# An antibody against excinuclease ABC subunit C, mutation by mutation

Let's begin with a lysine, a positive charge on a target strand that continues into a run of hydrophobic side chains. Our target is excinuclease ABC subunit C from the Bacteroidota/Chlorobiota group, possibly just one domain, and our binder is an antibody Fv. All structures and binding effects here are computed rather than measured, and may be mistaken.

The target: MNYFTYIIQSESTEKLYIGQTNNIQNRLLQHNSDISLSTKNKGPWKILFVKGFESRTEAILPEKKLKAFKNKQRILRWIELNSP

Our starting antibody: VH: QVQLQQSGAELAKPGASVNLSCKASGYTYNVLYMHWVKQRPGQGLEWIGYIIVNVGLISYNQQFKDKATLTADKSSSTAYMQLSRLTYEDSSVYYCAREVFNFKTGHHIIAVWGTGTTVTVSS VL: DVLMTQIPLSLPVSLGDQASISCRSSQNITSSGGVSFLEWYLQKPGQSPKLLIYKGSNRASGVPDRFSGSGSGTDFTLKISRVEAEDLGVYYCFQDLSKPYTFGSGTKLEIK

Co-folded model of the target and the binder:
Amino acid sequence: MNYFTYIIQSESTEKLYIGQTNNIQNRLLQHNSDISLSTKNKGPWKILFVKGFESRTEAILPEKKLKAFKNKQRILRWIELNSP
Amino acid sequence: QVQLQQSGAELAKPGASVNLSCKASGYTYNVLYMHWVKQRPGQGLEWIGYIIVNVGLISYNQQFKDKATLTADKSSSTAYMQLSRLTYEDSSVYYCAREVFNFKTGHHIIAVWGTGTTVTVSS
Amino acid sequence: DVLMTQIPLSLPVSLGDQASISCRSSQNITSSGGVSFLEWYLQKPGQSPKLLIYKGSNRASGVPDRFSGSGSGTDFTLKISRVEAEDLGVYYCFQDLSKPYTFGSGTKLEIK
């Protein structure tokens, strides 16, 4: 699996960020180095959820669904229910 | 409740390697950060690193990069640590510790510790 | 690396005394959002460490309210309002903002 949908949380602000990537380690490093504009100055970040897919198109679908919730508690509930 | 089961005591000779294990039992979430910590007899605690069990992402304390090798088996929720080229200075208790995310408070904390594995390096 | 300095190294007390343990970090470990990346652990003889306080001042589940953490920036304090026998052991502060994560050297709480 080469593509990932992920959810990270700021340990300092408790805010969530939802994304997709083909390199989860690099992407987390970018978030924690304040390179990414959407997460700048809000680190450190920890991964709450990650799921792999065979294509970017498949990884974007859960990302889009989760972003549409626009509600932190609903996202956290989803993570709890969609974990093994 | 989540518990951590650590492998048994190891007796090894200088220059050998040992493999330690730490199994999380109970309910585990999609993401599991497993930390490793060293404690020499009568001394304080040193952070070795962590592995994210379900994806294999690793962060090492640079002091331990050439001593410890972290691996994991996602299917059994087990983290492993190999200690290589053992010396007498490696004689210690080695703990695993799991980060716990509390969905009510929204915080990650290292709260669940194993009982430790004693490694003794002796001729 | 962030150096964590604990004072005192040994703290003899009588049961019922108030105890105070200081932890100083070599770098600021409080984020701009006001979150302190500082935990306190107690290690009783023959046991693994147990979490007492997380993120500077929050008591972990099951920890009695006689334990309190305070401070920010580089200066942190753990207080025990009335020491009980089960409180004896070695207390460690721990920072998890900057890698490598680091522990203080420990403070042994013991009976006079």

That lysine is K46. Numbering is sequential along each chain; I label antibody residues heavy or light, and unlabelled residues are the target's. Each design is made from, and compared with, the best so far, our reference.

## Heavy F103M

Heavy F103M renders the binder about as sticky as before, by prediction. Phenylalanine rests against I79 and E80 on a target helix, while methionine keeps only E80, so the I79 contact seems dispensable. The reference stays.

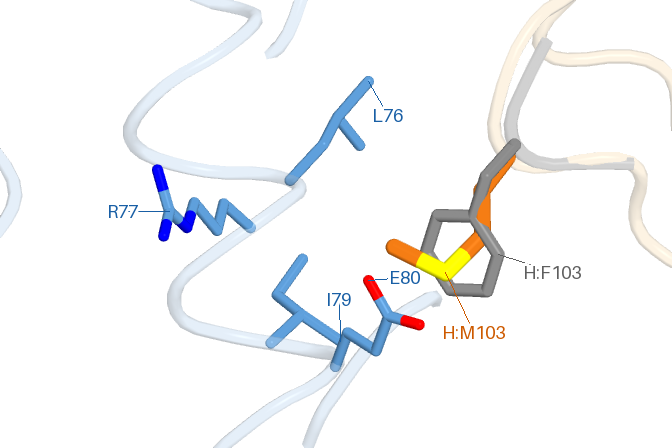
Heavy F103M near I79 and E80, with the old side chain gray, the new orange and target residues blue. In every panel, a dashed line is a polar contact in that particular model; the text goes by what most predictions agree on, which may be fewer bonds.

## Heavy N54T, heavy H108V, light K55E

Predicted affinity following heavy N54T, heavy H108V and light K55E decreases sharply. In the reference, heavy H108 lies against K46 and L48, while the other two make little contact. The variant cannot be placed reliably, so contacts cannot explain the loss.

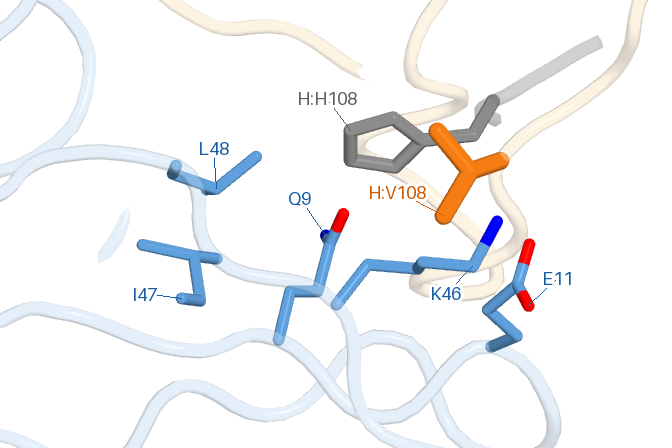
Heavy H108V, overlaid on the earlier pose, near K46 and L48.

## Heavy Y33T

With heavy Y33T, the modelled hold on the target loosens. Tyrosine lies along K46 and hydrogen-bonds to the I47 backbone. Threonine, presumably too short, does neither, and new contacts from heavy Y29 and heavy N30 don't compensate.

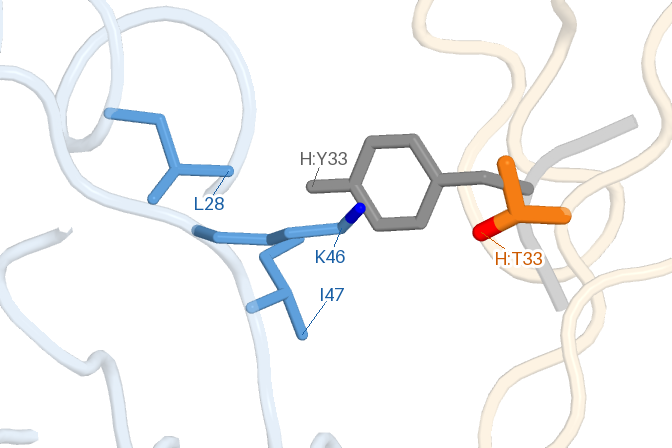
Heavy Y33T near K46 and I47.

## Light G33Y

Carrying light G33Y, the antibody is predicted to bind more strongly. Glycine only grazes S12, whereas tyrosine settles against S12 and T13, probably covering loop surface that was out of reach. This becomes our reference.

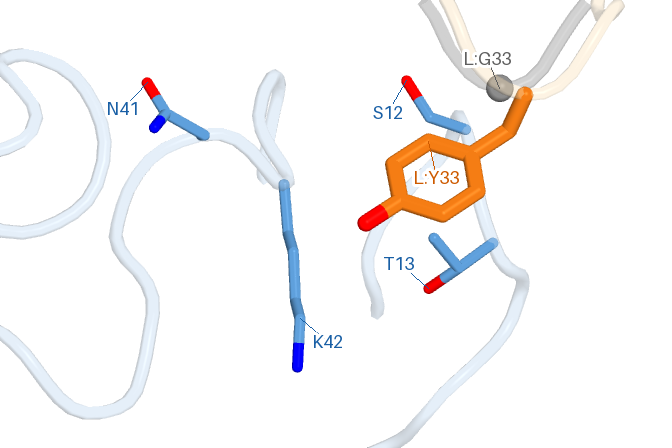
Light G33Y beside S12 and T13.

## Heavy L57G, heavy F101Y, light S31K

Heavy L57G, heavy F101Y and light S31K render the modelled binder far less sticky. Beforehand, heavy L57 meets Q25, heavy F101 meets Q9, L48 and L76, and light S31 brushes S12. Afterwards, no dependable arrangement emerges to tell us which change matters.

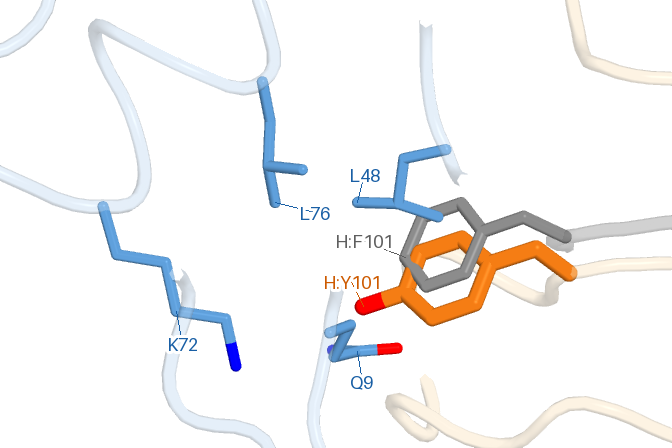
Heavy F101Y, overlaid on the earlier pose, near Q9, L48 and L76.

## Heavy I52L, heavy L57P, light F37D

Computed affinity falls steeply following heavy I52L, heavy L57P and light F37D. The new leucine touches I47, and the proline I24 and Q25. Light F37, however, trades its packing against E11, S12 and P44 for a negative charge beside E11, so repulsion plausibly contributes.

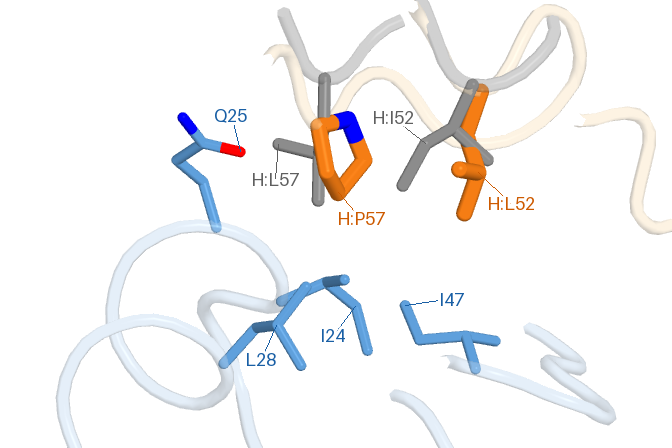
Heavy L57P and heavy I52L near I24, Q25 and I47.

## Heavy F103L, heavy T105S, light Y33G

With heavy F103L, heavy T105S and light Y33G, the predicted hold loosens. Heavy L103 keeps L76 but loses I79 and E80, and heavy S105 merely skims E14. Light Y33G undoes our earlier gain at S12 and T13, which probably explains part of the loss.

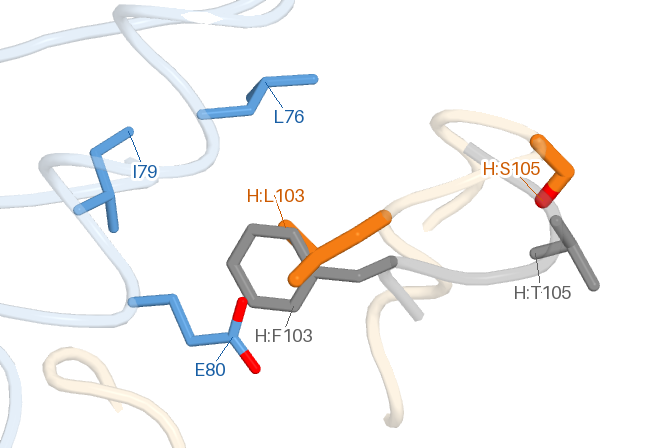
Heavy F103L and heavy T105S with L76, I79 and E80.

## Heavy N30V, heavy Y33E, heavy G106Y

Carrying heavy N30V, heavy Y33E and heavy G106Y, the antibody is expected to bind much more weakly. The glutamate pairs with K46, and the new tyrosine reaches E14, K72, Q73 and L76. But hydrogen bonds to the I47 and V50 backbone disappear, suggesting that added contacts need not replace a grip on the strand.

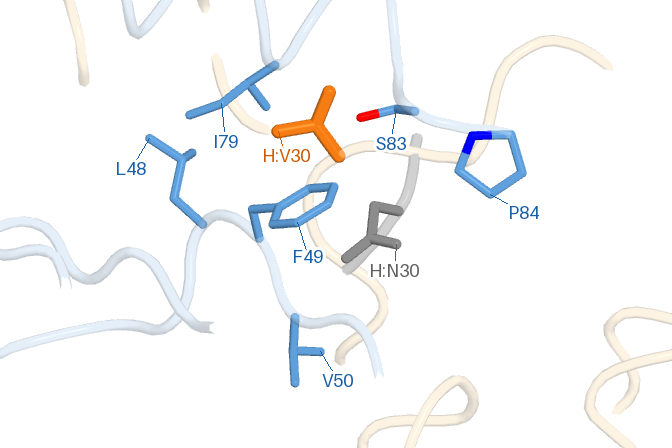
Heavy N30V near F49, V50 and S83.

## Heavy N54R

Heavy N54R makes the binder less sticky in the prediction. Asparagine grazes V50, while arginine finds no lasting partner. The cost may be indirect: heavy F103 loses L76, and light K55 loses its salt bridge to E11.

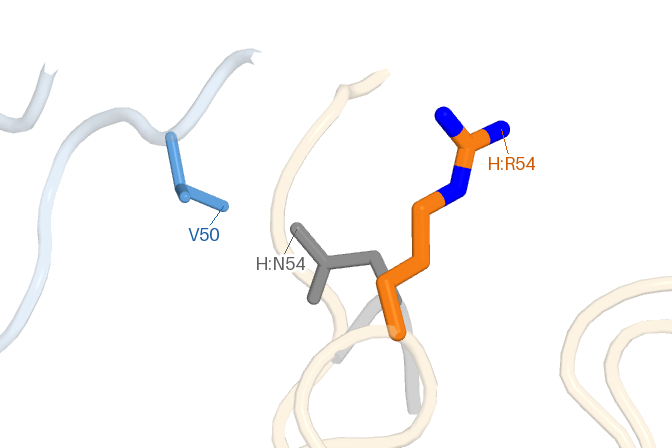
Heavy N54R near V50.

## Heavy Y33W, heavy I52E, heavy H108Q

Predicted affinity drops greatly following heavy Y33W, heavy I52E and heavy H108Q. Tryptophan preserves the tyrosine's contacts, while glutamine bonds to the I47 backbone but leaves K46. Glutamate puts a charge where isoleucine brushed hydrophobic L28 and I47, a possible cost we cannot isolate.

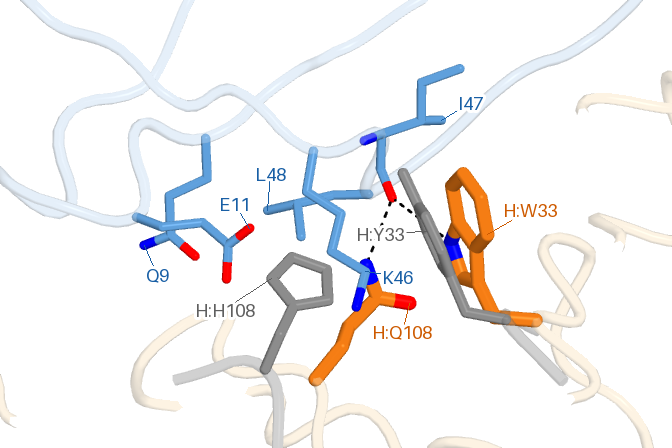
Heavy H108Q and heavy Y33W near K46, I47 and L48.

## Heavy F101Y

With heavy F101Y alone, the computed hold is essentially unchanged. The ring keeps L48, gains a hydrogen bond to Q9 and loses L76. The earlier large loss involving this mutation therefore probably depends on its companions. We keep phenylalanine.

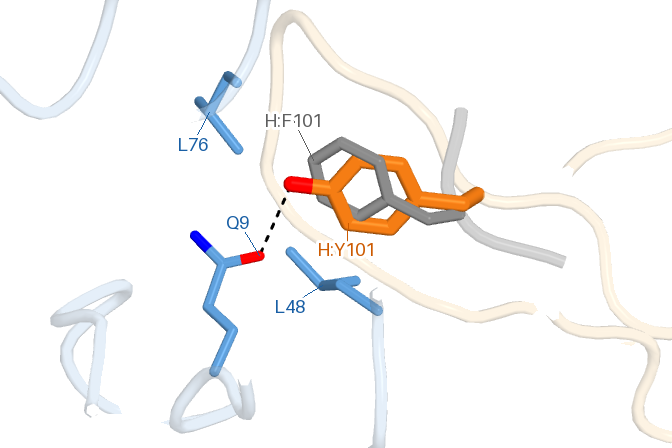
Heavy F101Y near Q9, L48 and L76.

## Heavy Y33G, heavy L57A, light Y101N

Carrying heavy Y33G, heavy L57A and light Y101N, the antibody is predicted to be a weaker binder. All three side chains shrink: the first abandons K46 and I47, the second scarcely reaches Q25, and the third loses a faint touch on K46. Lost packing is a likely reason.

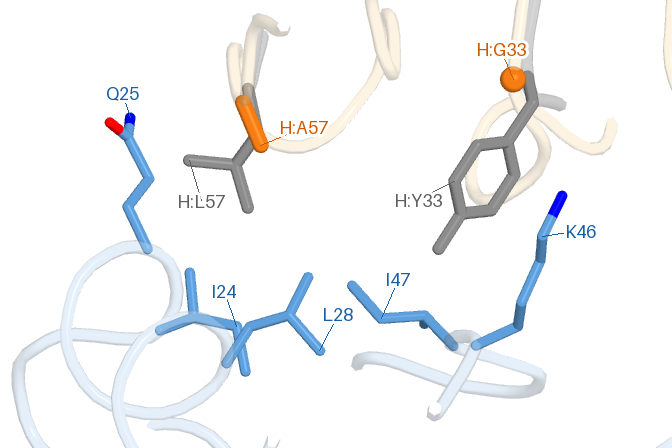
Heavy L57A and heavy Y33G near Q25, K46 and I47.

## Heavy H108F

Heavy H108F leaves the modelled binder about as sticky as the reference. Both rings lie against K46 and L48, suggesting that shape matters more here than histidine's polarity. The reference stays.

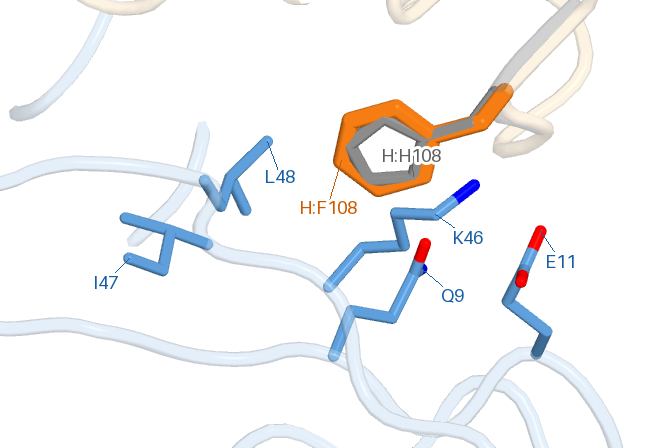
Heavy H108F beside K46 and L48.

## Heavy N30G, heavy F103R, heavy H107K

Predicted affinity following heavy N30G, heavy F103R and heavy H107K increases. Arginine replaces packing against E80 with a salt bridge, and lysine turns a hydrogen bond to E14 into another. Glycine gives up F49 and V50 but bonds to S83 through its backbone, while heavy Y29 gains L76, I79 and E80. Charge pairing may help, though the credit is shared. This is our new reference.

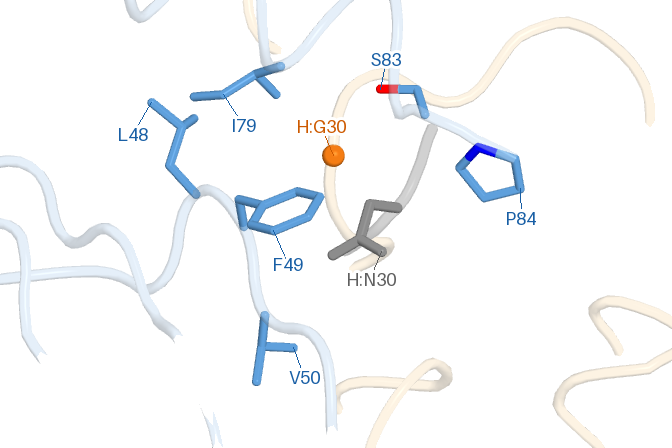
Heavy N30G near F49, V50 and S83.

## Heavy F101M, light S31V, light F37Y

With heavy F101M, light S31V and light F37Y, the predicted hold hardly changes. Methionine lets go of Q9, L48 and L76, valine swaps a hydrogen bond to S12 for packing, and tyrosine hydrogen-bonds to E11. Gains and losses may cancel, and we retain the reference.

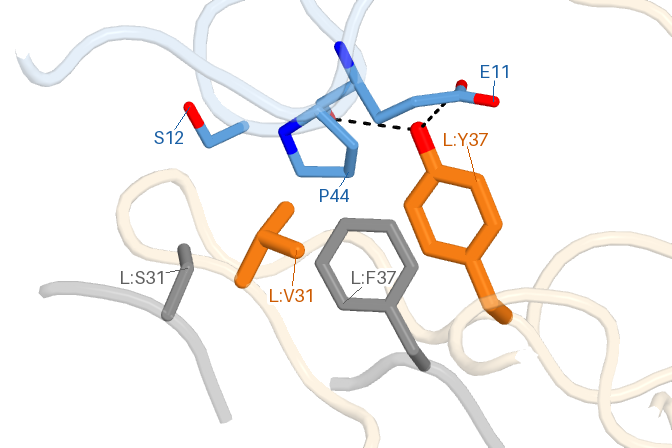
Light F37Y and light S31V near E11, S12 and P44.

## Heavy I58T, heavy H108F, heavy I110K

Carrying heavy I58T, heavy H108F and heavy I110K, the antibody is expected to bind more strongly. Heavy 58 and 110 make no stable target contact before or after, and the ring swap, previously neutral alone, keeps K46 and L48. Light Y33 gains K42, but the contacts don't clearly explain the improvement. We carry all three forward.

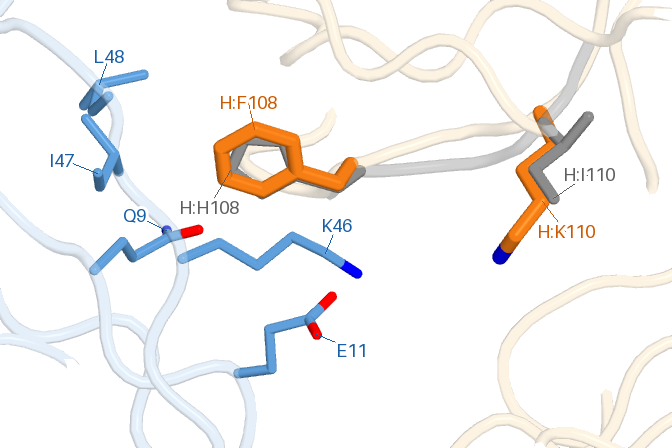
Heavy H108F and heavy I110K with K46 and L48.

## Light Y33F

Light Y33F leaves predicted stickiness about where it was. Either ring covers S12, T13 and K42, so the hydroxyl appears unnecessary. We keep tyrosine.

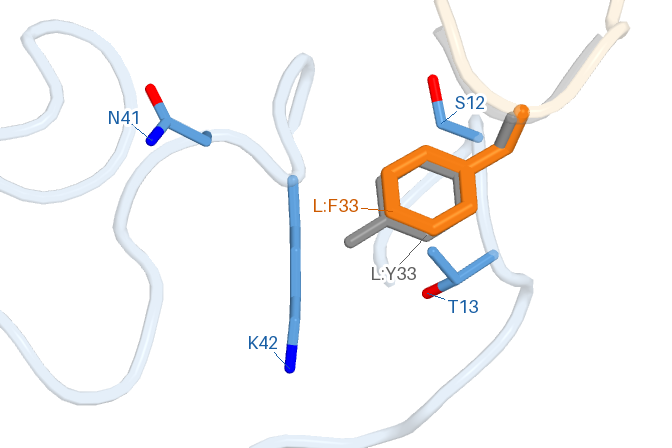
Light Y33F beside S12, T13 and K42.

## Heavy F101S, heavy R103W, heavy F108Y

Computed affinity decreases following heavy F101S, heavy R103W and heavy F108Y. Heavy 101 and 108 both disengage from the target, including L48, and tryptophan touches E80 without arginine's salt bridge. Any of these losses could contribute.

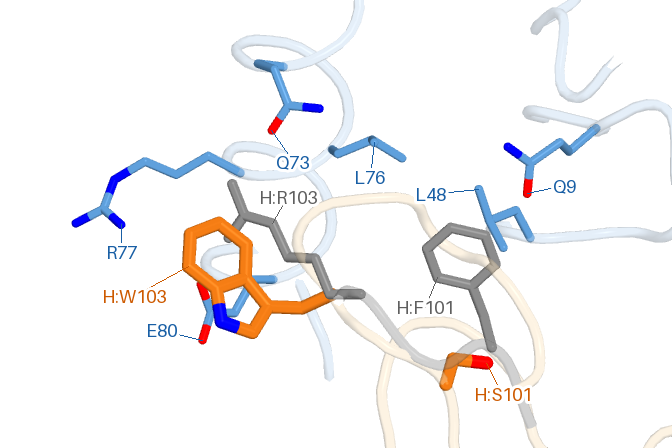
Heavy R103W and heavy F101S near L48, L76 and E80.

## The final design and what this target wants

Our best design combines light G33Y with heavy N30G, I58T, F103R, H107K, H108F and I110K. It is predicted to bind far better than the start, through a confidently modelled interface.

Its sequence: VH: QVQLQQSGAELAKPGASVNLSCKASGYTYGVLYMHWVKQRPGQGLEWIGYIIVNVGLTSYNQQFKDKATLTADKSSSTAYMQLSRLTYEDSSVYYCAREVFNRKTGKFIKAVWGTGTTVTVSS VL: DVLMTQIPLSLPVSLGDQASISCRSSQNITSSYGVSFLEWYLQKPGQSPKLLIYKGSNRASGVPDRFSGSGSGTDFTLKISRVEAEDLGVYYCFQDLSKPYTFGSGTKLEIK

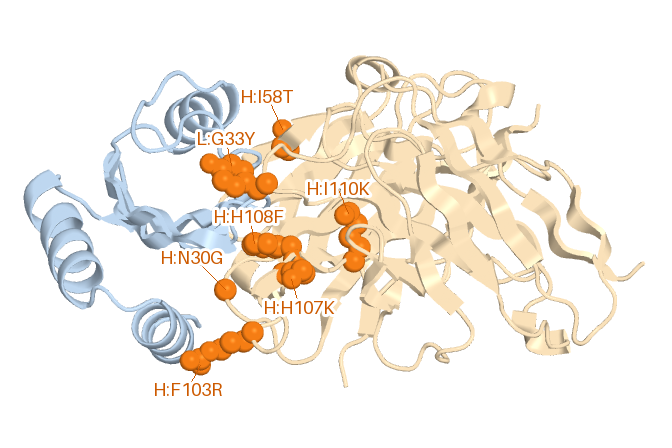
The final complex, with the target pale blue, the binder pale orange and side chains that differ from the start as orange spheres.

Along the strand, the predictions favor tyrosine at heavy 33, reaching K46 and the I47 backbone, and a histidine or phenylalanine ring at heavy 108. Heavy E99 pairs with K46 and heavy V31 covers I47 through F49, though neither is varied. Heavy 101, over L48, accepts phenylalanine or tyrosine.

Around this core, they favor an aromatic at light 33 against S12 and T13. As part of a combination with heavy G30, they also favor positive charges at heavy 103 and 107, facing E80 and E14.

They disfavor shortening heavy Y33 or placing arginine at heavy 54. Less certainly, because these mutations come in groups, they argue against trimming heavy L57, removing both rings' contacts with L48, and putting acids at heavy 52 or at light 37, beside E11.